Mutating a nanobody against a Sphingomonas PqqD family protein

The target is a PqqD family protein from Sphingomonas: MPAAMASIRYVRAKELLEAKLGDELVALDVEGGHCFGFNAVAADIWQLLDRPIAFDALHHALTGQYEVDADECRAELRSCLADLEAQGLVRIVSGDG

The starting nanobody, numbered sequentially rather than by an antibody scheme: QVQLQESGGGVVGPGGSLRLACAFSGRTLSIALMAWFRQTPGEERDFVAAIWRFGLLTSYGDFVEGRFTITRDNAKNTVNLQMNFLKPEDTADYYCAASDSSRIPDPDYYWGQGTQVTVSS

Predicted structure:
Amino acid sequence: MPAAMASIRYVRAKELLEAKLGDELVALDVEGGHCFGFNAVAADIWQLLDRPIAFDALHHALTGQYEVDADECRAELRSCLADLEAQGLVRIVSGDG
Amino acid sequence: QVQLQESGGGVVGPGGSLRLACAFSGRTLSIALMAWFRQTPGEERDFVAAIWRFGLLTSYGDFVEGRFTITRDNAKNTVNLQMNFLKPEDTADYYCAASDSSRIPDPDYYWGQGTQVTVSS
């Protein structure tokens, strides 16, 4: 059912040692030994992931902030979340999680 | 079915700069991750830098210490590594790698043939 899919949320899975570089972010994963760079858009996505948030809410926040095509934003956001999840930086939380 | 070709290697003095380029072709659609690795004789390949599909995320190995920058141009199917403040320890064969997955440790990378970087006194 669409309602069950709408309850899926994303949230940070790790704490990183973060430093802002203008509107970008550099973050160290001490446990994993990797240093990550987040451009301005990815830094905003990462900031929004401080608390569980649904995909549509993320998409809405980004299209309200940036002049971008909604479909392109959806594709880039979906890819970014998948990349972060694959690195163990983001996890998926069910609604009553 | 992905082919990678590195260029831009050469000899520089300590403190110098080089810009490596990697062109990729073949089934290039939706490559999730492009990366650079380096290798000295008799050692395993070391991770240098990675950049994900849309350029939103990058990653660097510990030894880079802010000296290298990876960039990606999907319109030209290229990835570049700008290397500044080079040290003798950076001498190695540098390899471009591509992956359909988003994981940095990925045993199924497509690999280029390598380009030699030598930092000599």

All structures and binding outcomes here come from computation, not from measurement.

Step 1. Is there any binding penalty from Ser59Arg/Ile104Thr in the starting nanobody, our first template?

Prediction: Yes, a large one. In the binder's CDR2, Ser59 hydrogen-bonds to the backbone of target Cys35 and rests against Phe36, while Ile104 in CDR3 only grazes target His34 and Gln87. The variant has no reliable bound structure. Arginine may be too bulky so close to the target's strand, but the two mutations cannot be judged separately. Neither is kept.

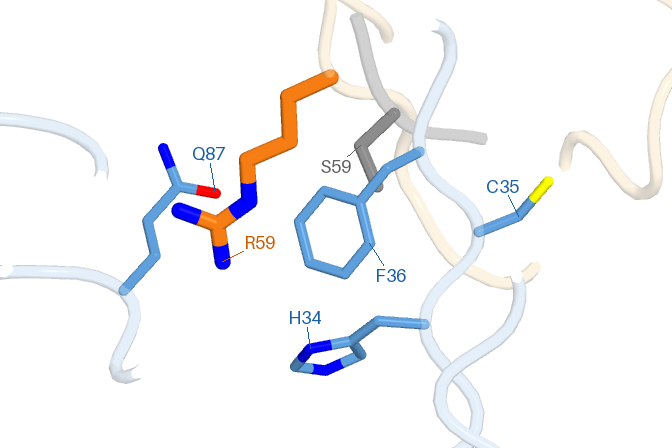
Ser59Arg, with the old side chain in gray, the new one in orange, and target His34, Cys35, Phe36 and Gln87 in blue. These views use one predicted model apiece and draw its polar contacts as dashes; the text goes by what most predictions agree on, which may be fewer bonds.

Step 2. Is Leu29Ser affinity-enhancing, affinity-reducing or affinity-neutral?

Prediction: Affinity-neutral. Neither leucine nor serine at this CDR1 position makes lasting contact with the target, which probably explains why trading a greasy side chain for a small polar one matters so little. The template keeps Leu29.

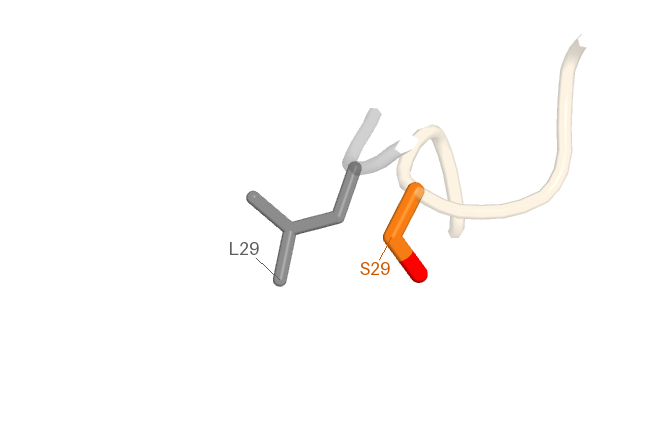
Leu29Ser, with no target residue near enough to draw.

Step 3. How does predicted affinity change with Leu56Arg/Ser102Tyr?

Prediction: It falls sharply. Leu56 in CDR2 pairs its backbone with target Asn39 and lies against Asn39 and Cys80. Ser102 in CDR3 hydrogen-bonds to target Asp83 and, through its backbone, to Gln87. The variant cannot be placed with confidence. A charge replacing the leucine, a bulky ring beside the target's helix, or both could be responsible, and the pair is dropped.

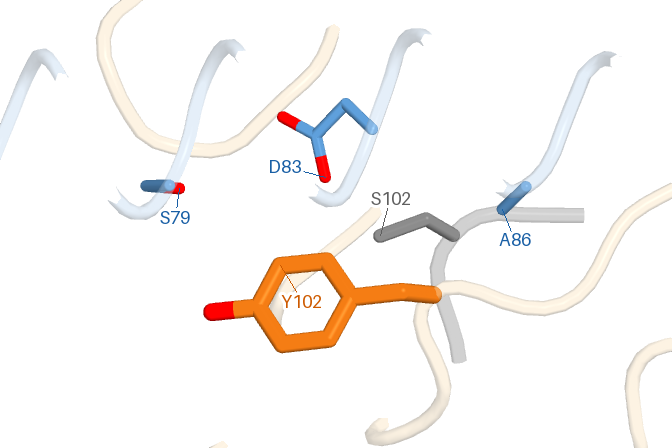
Ser102Tyr, with the variant overlaid on the template's pose, beside target Ser79, Asp83 and Ala86.

Step 4. Might the Ser102Asp variant be expected to bind more poorly?

Prediction: Yes, much more poorly. The binder's serine hydroxyl can donate a hydrogen bond to target Asp83, whereas aspartate would set one negative charge against another. Repulsion is a likely cause, although no dependable complex emerges to show it. The template is unchanged.

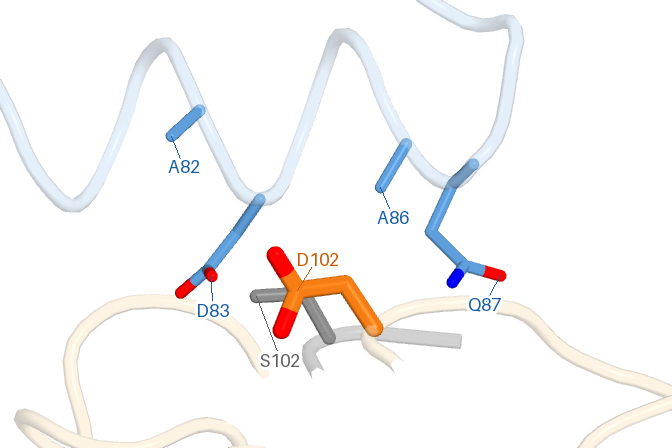
Ser102Asp beside target Ala82, Asp83, Ala86 and Gln87.

Step 5. Does Phe54Arg/Leu56Ser carry a binding penalty?

Prediction: Yes, a heavy one. The ring of Phe54 in CDR2 leans on Glu76 and Ser79 in the target's helix, close to where binder Leu56 meets target Cys80. With both made polar, the binding mode becomes uncertain. Lost hydrophobic packing is a plausible reason, though each mutation's share is unknown. Both are discarded.

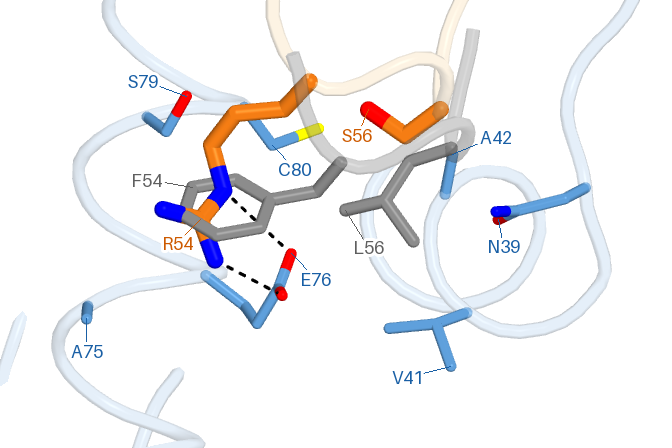
Phe54Arg/Leu56Ser among target Asn39, Val41, Ala42, Glu76, Ser79 and Cys80.

Step 6. Does Asp100Leu count as enhancing, reducing or neutral for affinity?

Prediction: Neutral. This CDR3 position has no consistent contact with the target as either aspartate or leucine. Nearby, the backbone of binder Ile104 gains a hydrogen bond to target Gln87, while binder Trp52 loses touch with that same glutamine. These shifts may offset each other, and the template keeps Asp100.

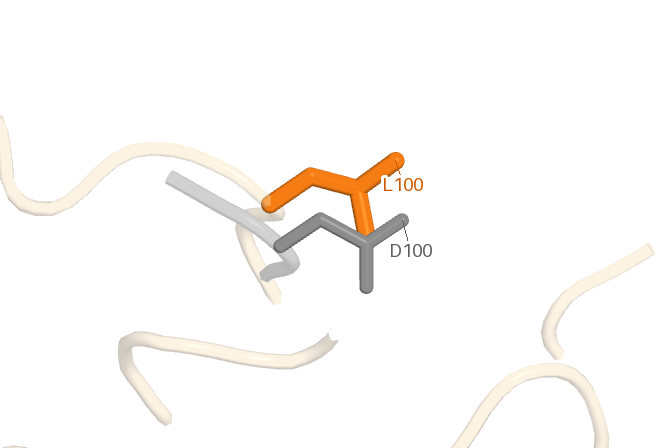
Asp100Leu, with no target residue within drawing range.

Step 7. What happens to predicted affinity with Ser102Arg/Ile104Val?

Prediction: It rises. Where the binder's serine hydrogen-bonds to target Asp83 and Gln87, arginine forms a salt bridge with Asp83, lies along Ala82 and hydrogen-bonds to the side chain and backbone of Ser79. Binder Val104 makes a backbone hydrogen bond to target Gln87, which the isoleucine only brushes. A long, positive side chain seems well suited to this acidic spot on the helix, but the gain belongs to the pair. Both mutations enter the template.

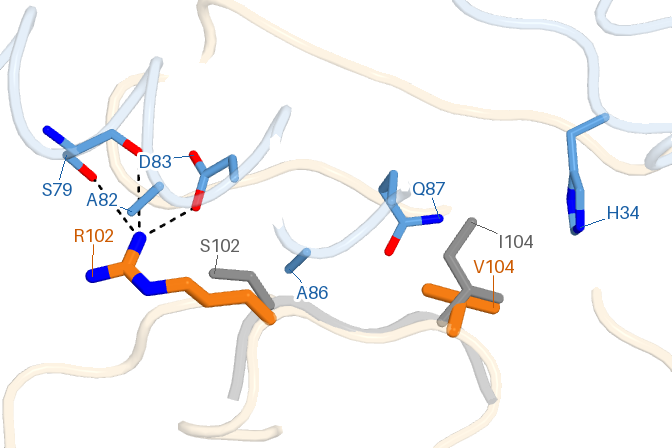
Ser102Arg/Ile104Val with target His34, Ser79, Ala82, Asp83, Ala86 and Gln87.

Step 8. Should we expect poorer binding from Leu56Gly?

Prediction: Yes, far poorer. In the new template, binder Leu56 keeps its backbone bond to target Asn39 and nestles against Asn39, Val41 and Glu76. The glycine variant yields no trustworthy pose. Glycine could still offer the backbone bond, so the missing side chain or added flexibility is the likelier problem. Leu56 stays.

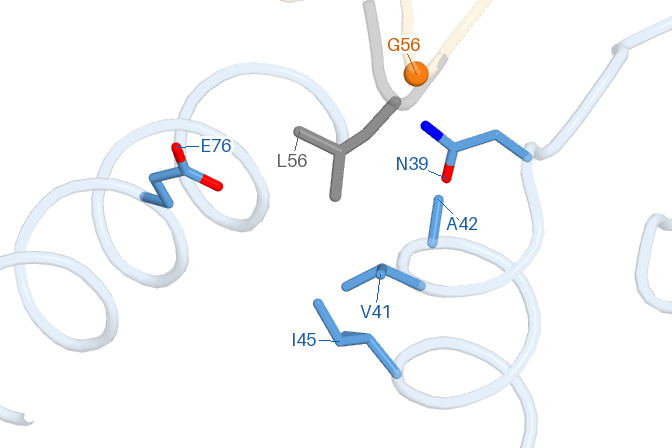
Leu56Gly near target Asn39, Val41, Ala42, Ile45 and Glu76.

Step 9. Any binding penalty from Leu56Ser/Arg102Ser?

Prediction: Yes, a severe one. The binder gives up both the leucine that touches target Asn39, Val41 and Glu76 and the arginine that pairs with target Asp83, and its placement becomes unreliable. Serine is probably too short and polar for the first role, and it lacks the charge for the second. Neither mutation is carried forward.

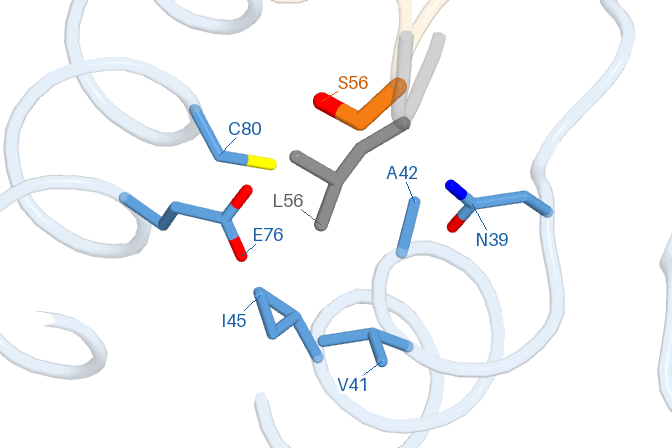
Leu56Ser near target Asn39, Val41, Ala42, Ile45, Glu76 and Cys80.

Step 10. Which describes Leu56Val/Thr58Ser: affinity-enhancing, affinity-reducing or affinity-neutral?

Prediction: Strongly affinity-reducing. Both CDR2 positions keep their backbone pairing with the target. Binder Val56 still touches target Asn39, but meets Ala42 and Cys80 in place of Val41 and Glu76. Binder Ser58 lacks the threonine's additional hydrogen bond to the backbone of target Gly37, and binder Leu57 picks up contact with target Asp83. These modest shifts only partly explain so large a drop, which may reflect a need for exact side-chain shape. The template stands.

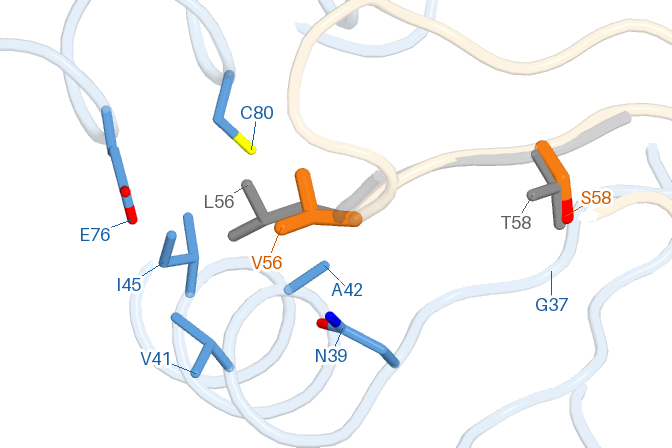
Leu56Val/Thr58Ser with target Gly37, Asn39, Val41, Ala42, Glu76 and Cys80.

Step 11. How does predicted affinity respond to Trp52Thr?

Prediction: It falls steeply. Trp52 in CDR2 spans target Asp83 and Gln87, a helical turn apart, while threonine reaches only Asp83. Step 6 loses the Gln87 contact with little net effect, so the cost here may lie more in losing the broad indole surface as a whole. Trp52 is retained.

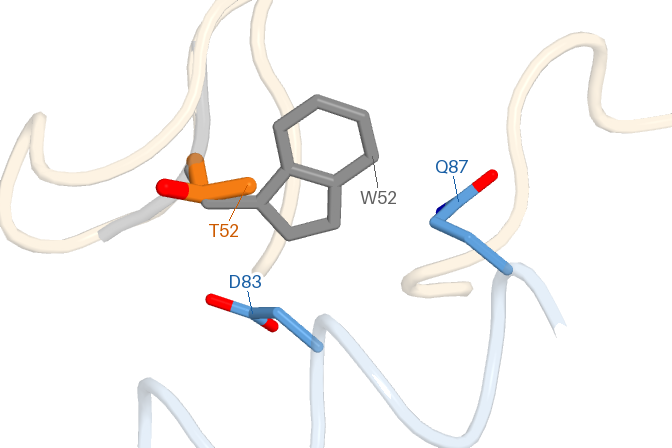
Trp52Thr beside target Asp83 and Gln87.

Step 12. Might Trp52Asn/Arg102Lys weaken binding?

Prediction: Yes, greatly. The binder loses its ring over target Asp83 and Gln87, along with the arginine linking target Ser79 and Asp83, and no convincing complex forms. Lysine keeps the charge but has less hydrogen-bonding capacity. Given step 11, however, removing the tryptophan could be enough by itself. Both mutations are set aside.

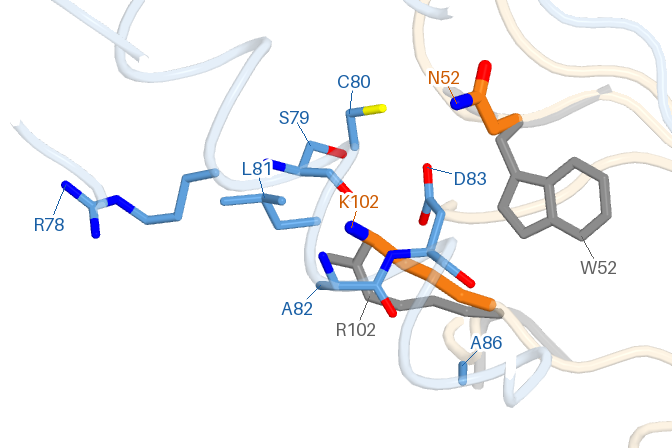
Trp52Asn/Arg102Lys, overlaid on the template's pose, with target residues including Ser79, Ala82, Asp83 and Ala86.

Step 13. Is there a binding penalty for Pro105Glu?

Prediction: None; it's a bonus. Pro105 in CDR3 makes no persistent contact, whereas glutamate hydrogen-bonds to target His34, whose imidazole is a natural partner for a carboxylate. Binder Arg102 and Arg103 also settle against target Ala86, perhaps because removing the proline lets the loop adjust. Glu105 joins the template.

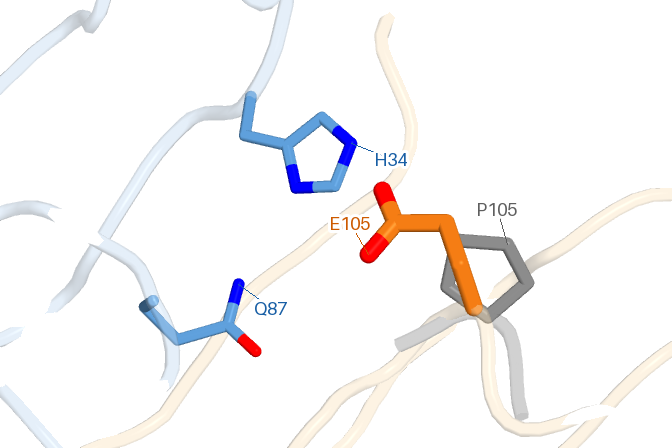
Pro105Glu beside target His34 and Gln87.

Step 14. Would Leu57Phe be classed as affinity-enhancing, affinity-reducing or affinity-neutral?

Prediction: Affinity-reducing. Leu57 in CDR2 sits in a hydrophobic patch formed by target Phe36, Phe38 and Leu84. Phenylalanine keeps those partners and also reaches target Asp83, Gln87 and Leu89, so the contacts alone do not explain the decline. The larger, stiffer ring may crowd a space that leucine already fills. The template keeps Leu57.

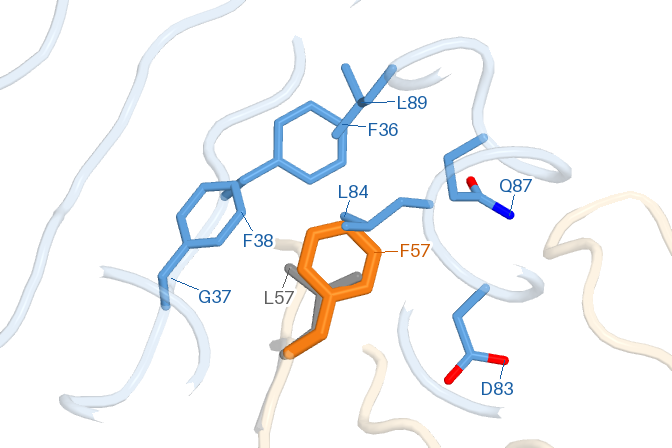
Leu57Phe among target Phe36, Phe38, Asp83, Leu84, Gln87 and Leu89.

Step 15. What does Ser59Pro do to predicted affinity?

Prediction: It drops a long way. Binder Ser59 hydrogen-bonds to the backbone of target Cys35, and its neighbours in the binder, Thr58 and Tyr60, pair with the same target strand. The variant finds no well-defined pose. Proline has no hydroxyl and tends to distort strands, so it may disrupt this whole stretch. Ser59 remains.

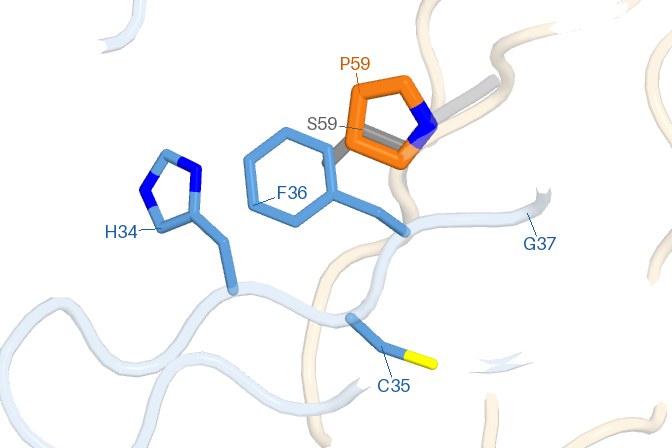
Ser59Pro, overlaid on the template's pose, alongside target His34, Cys35, Phe36 and Gly37.

Step 16. Is the Arg102Lys/Val104Asn variant likely to bind more poorly?

Prediction: Yes, much poorer binding is expected. In the template, binder Arg102 engages target Ser79, Ala82, Asp83 and Ala86, and the backbone of binder Val104 bonds to target Gln87. The variant's placement is too uncertain to read new contacts. Lysine may fail to reproduce arginine's hydrogen bonds, or asparagine may reshape the loop. Neither is adopted.

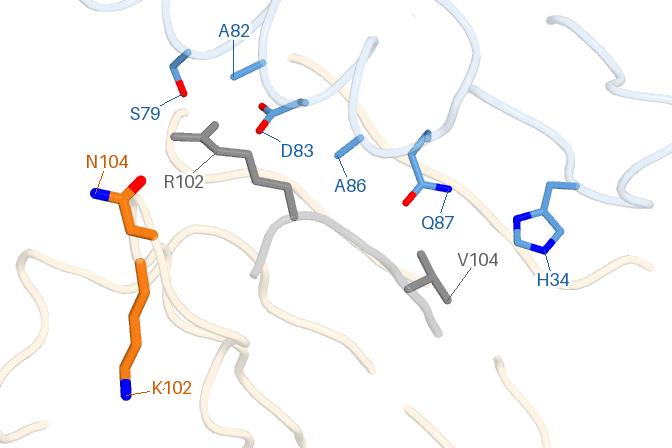
Arg102Lys/Val104Asn, overlaid on the template's pose, with target His34, Ser79, Ala82, Asp83, Ala86 and Gln87.

Step 17. Does Arg102Ser/Arg103Glu bring any binding penalty?

Prediction: Yes, a large one. Binder Ser102 hydrogen-bonds to target Asp83 and Gln87, but the salt bridge and the bonds to target Ser79 are gone. Binder Glu103 still touches target Ala86, though without the arginine's hydrogen bond to its backbone, and binder Val104 loses its bond to target Gln87. Together the mutations seem to loosen CDR3's hold on the helix, and the template is left as it is.

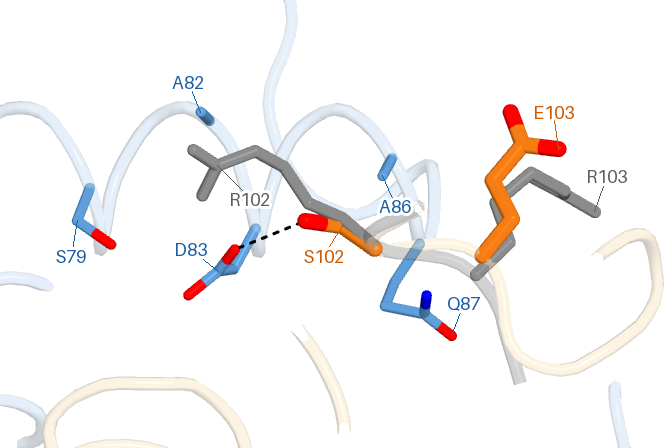
Arg102Ser/Arg103Glu beside target Ser79, Ala82, Asp83, Ala86 and Gln87.

The best design is the template from step 13, carrying Ser102Arg/Ile104Val/Pro105Glu. Its interface is confidently modelled, and it is predicted to bind far better than the starting nanobody.

Final sequence: QVQLQESGGGVVGPGGSLRLACAFSGRTLSIALMAWFRQTPGEERDFVAAIWRFGLLTSYGDFVEGRFTITRDNAKNTVNLQMNFLKPEDTADYYCAASDSRRVEDPDYYWGQGTQVTVSS

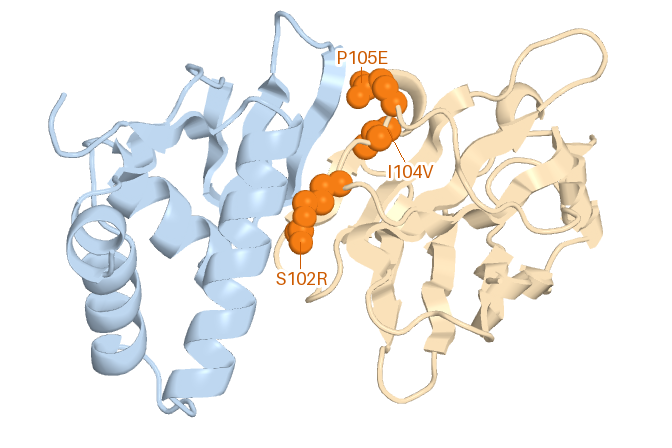
The final complex, with the target in pale blue, the binder in pale orange and the side chains of Ser102Arg/Ile104Val/Pro105Glu as orange spheres.

For this target, the predictions favor a binder whose Leu56, Thr58 and Tyr60 pair backbone to backbone with target Asn39, Gly37 and Cys35. Along that stretch of the binder they prefer leucine at 56, another leucine at 57 for the target's Phe36, Phe38 and Leu84 patch, and a small hydrogen-bonding serine at 59. A broad aromatic ring at binder position 52 covers the target's helix. Binder Phe54 and Thr58 also look worth keeping, although each is changed only together with Leu56.

In CDR3, the predictions favor arginine at 102 to reach target Ser79 and Asp83, accompanied by valine at 104, whose backbone meets target Gln87. They also favor glutamate at binder position 105 for target His34, while binder Arg103 adds a bond to the backbone of target Ala86.

They argue against shrinking binder residues 52 or 56, putting phenylalanine at 57 or proline at 59, and placing a negative charge at 102. Lysine at 102 appears only in double mutants, both predicted to bind far worse, so it should not be assumed to stand in for arginine. The mutations tried at binder positions 29 and 100, which make no lasting contact with the target, leave predicted binding about the same.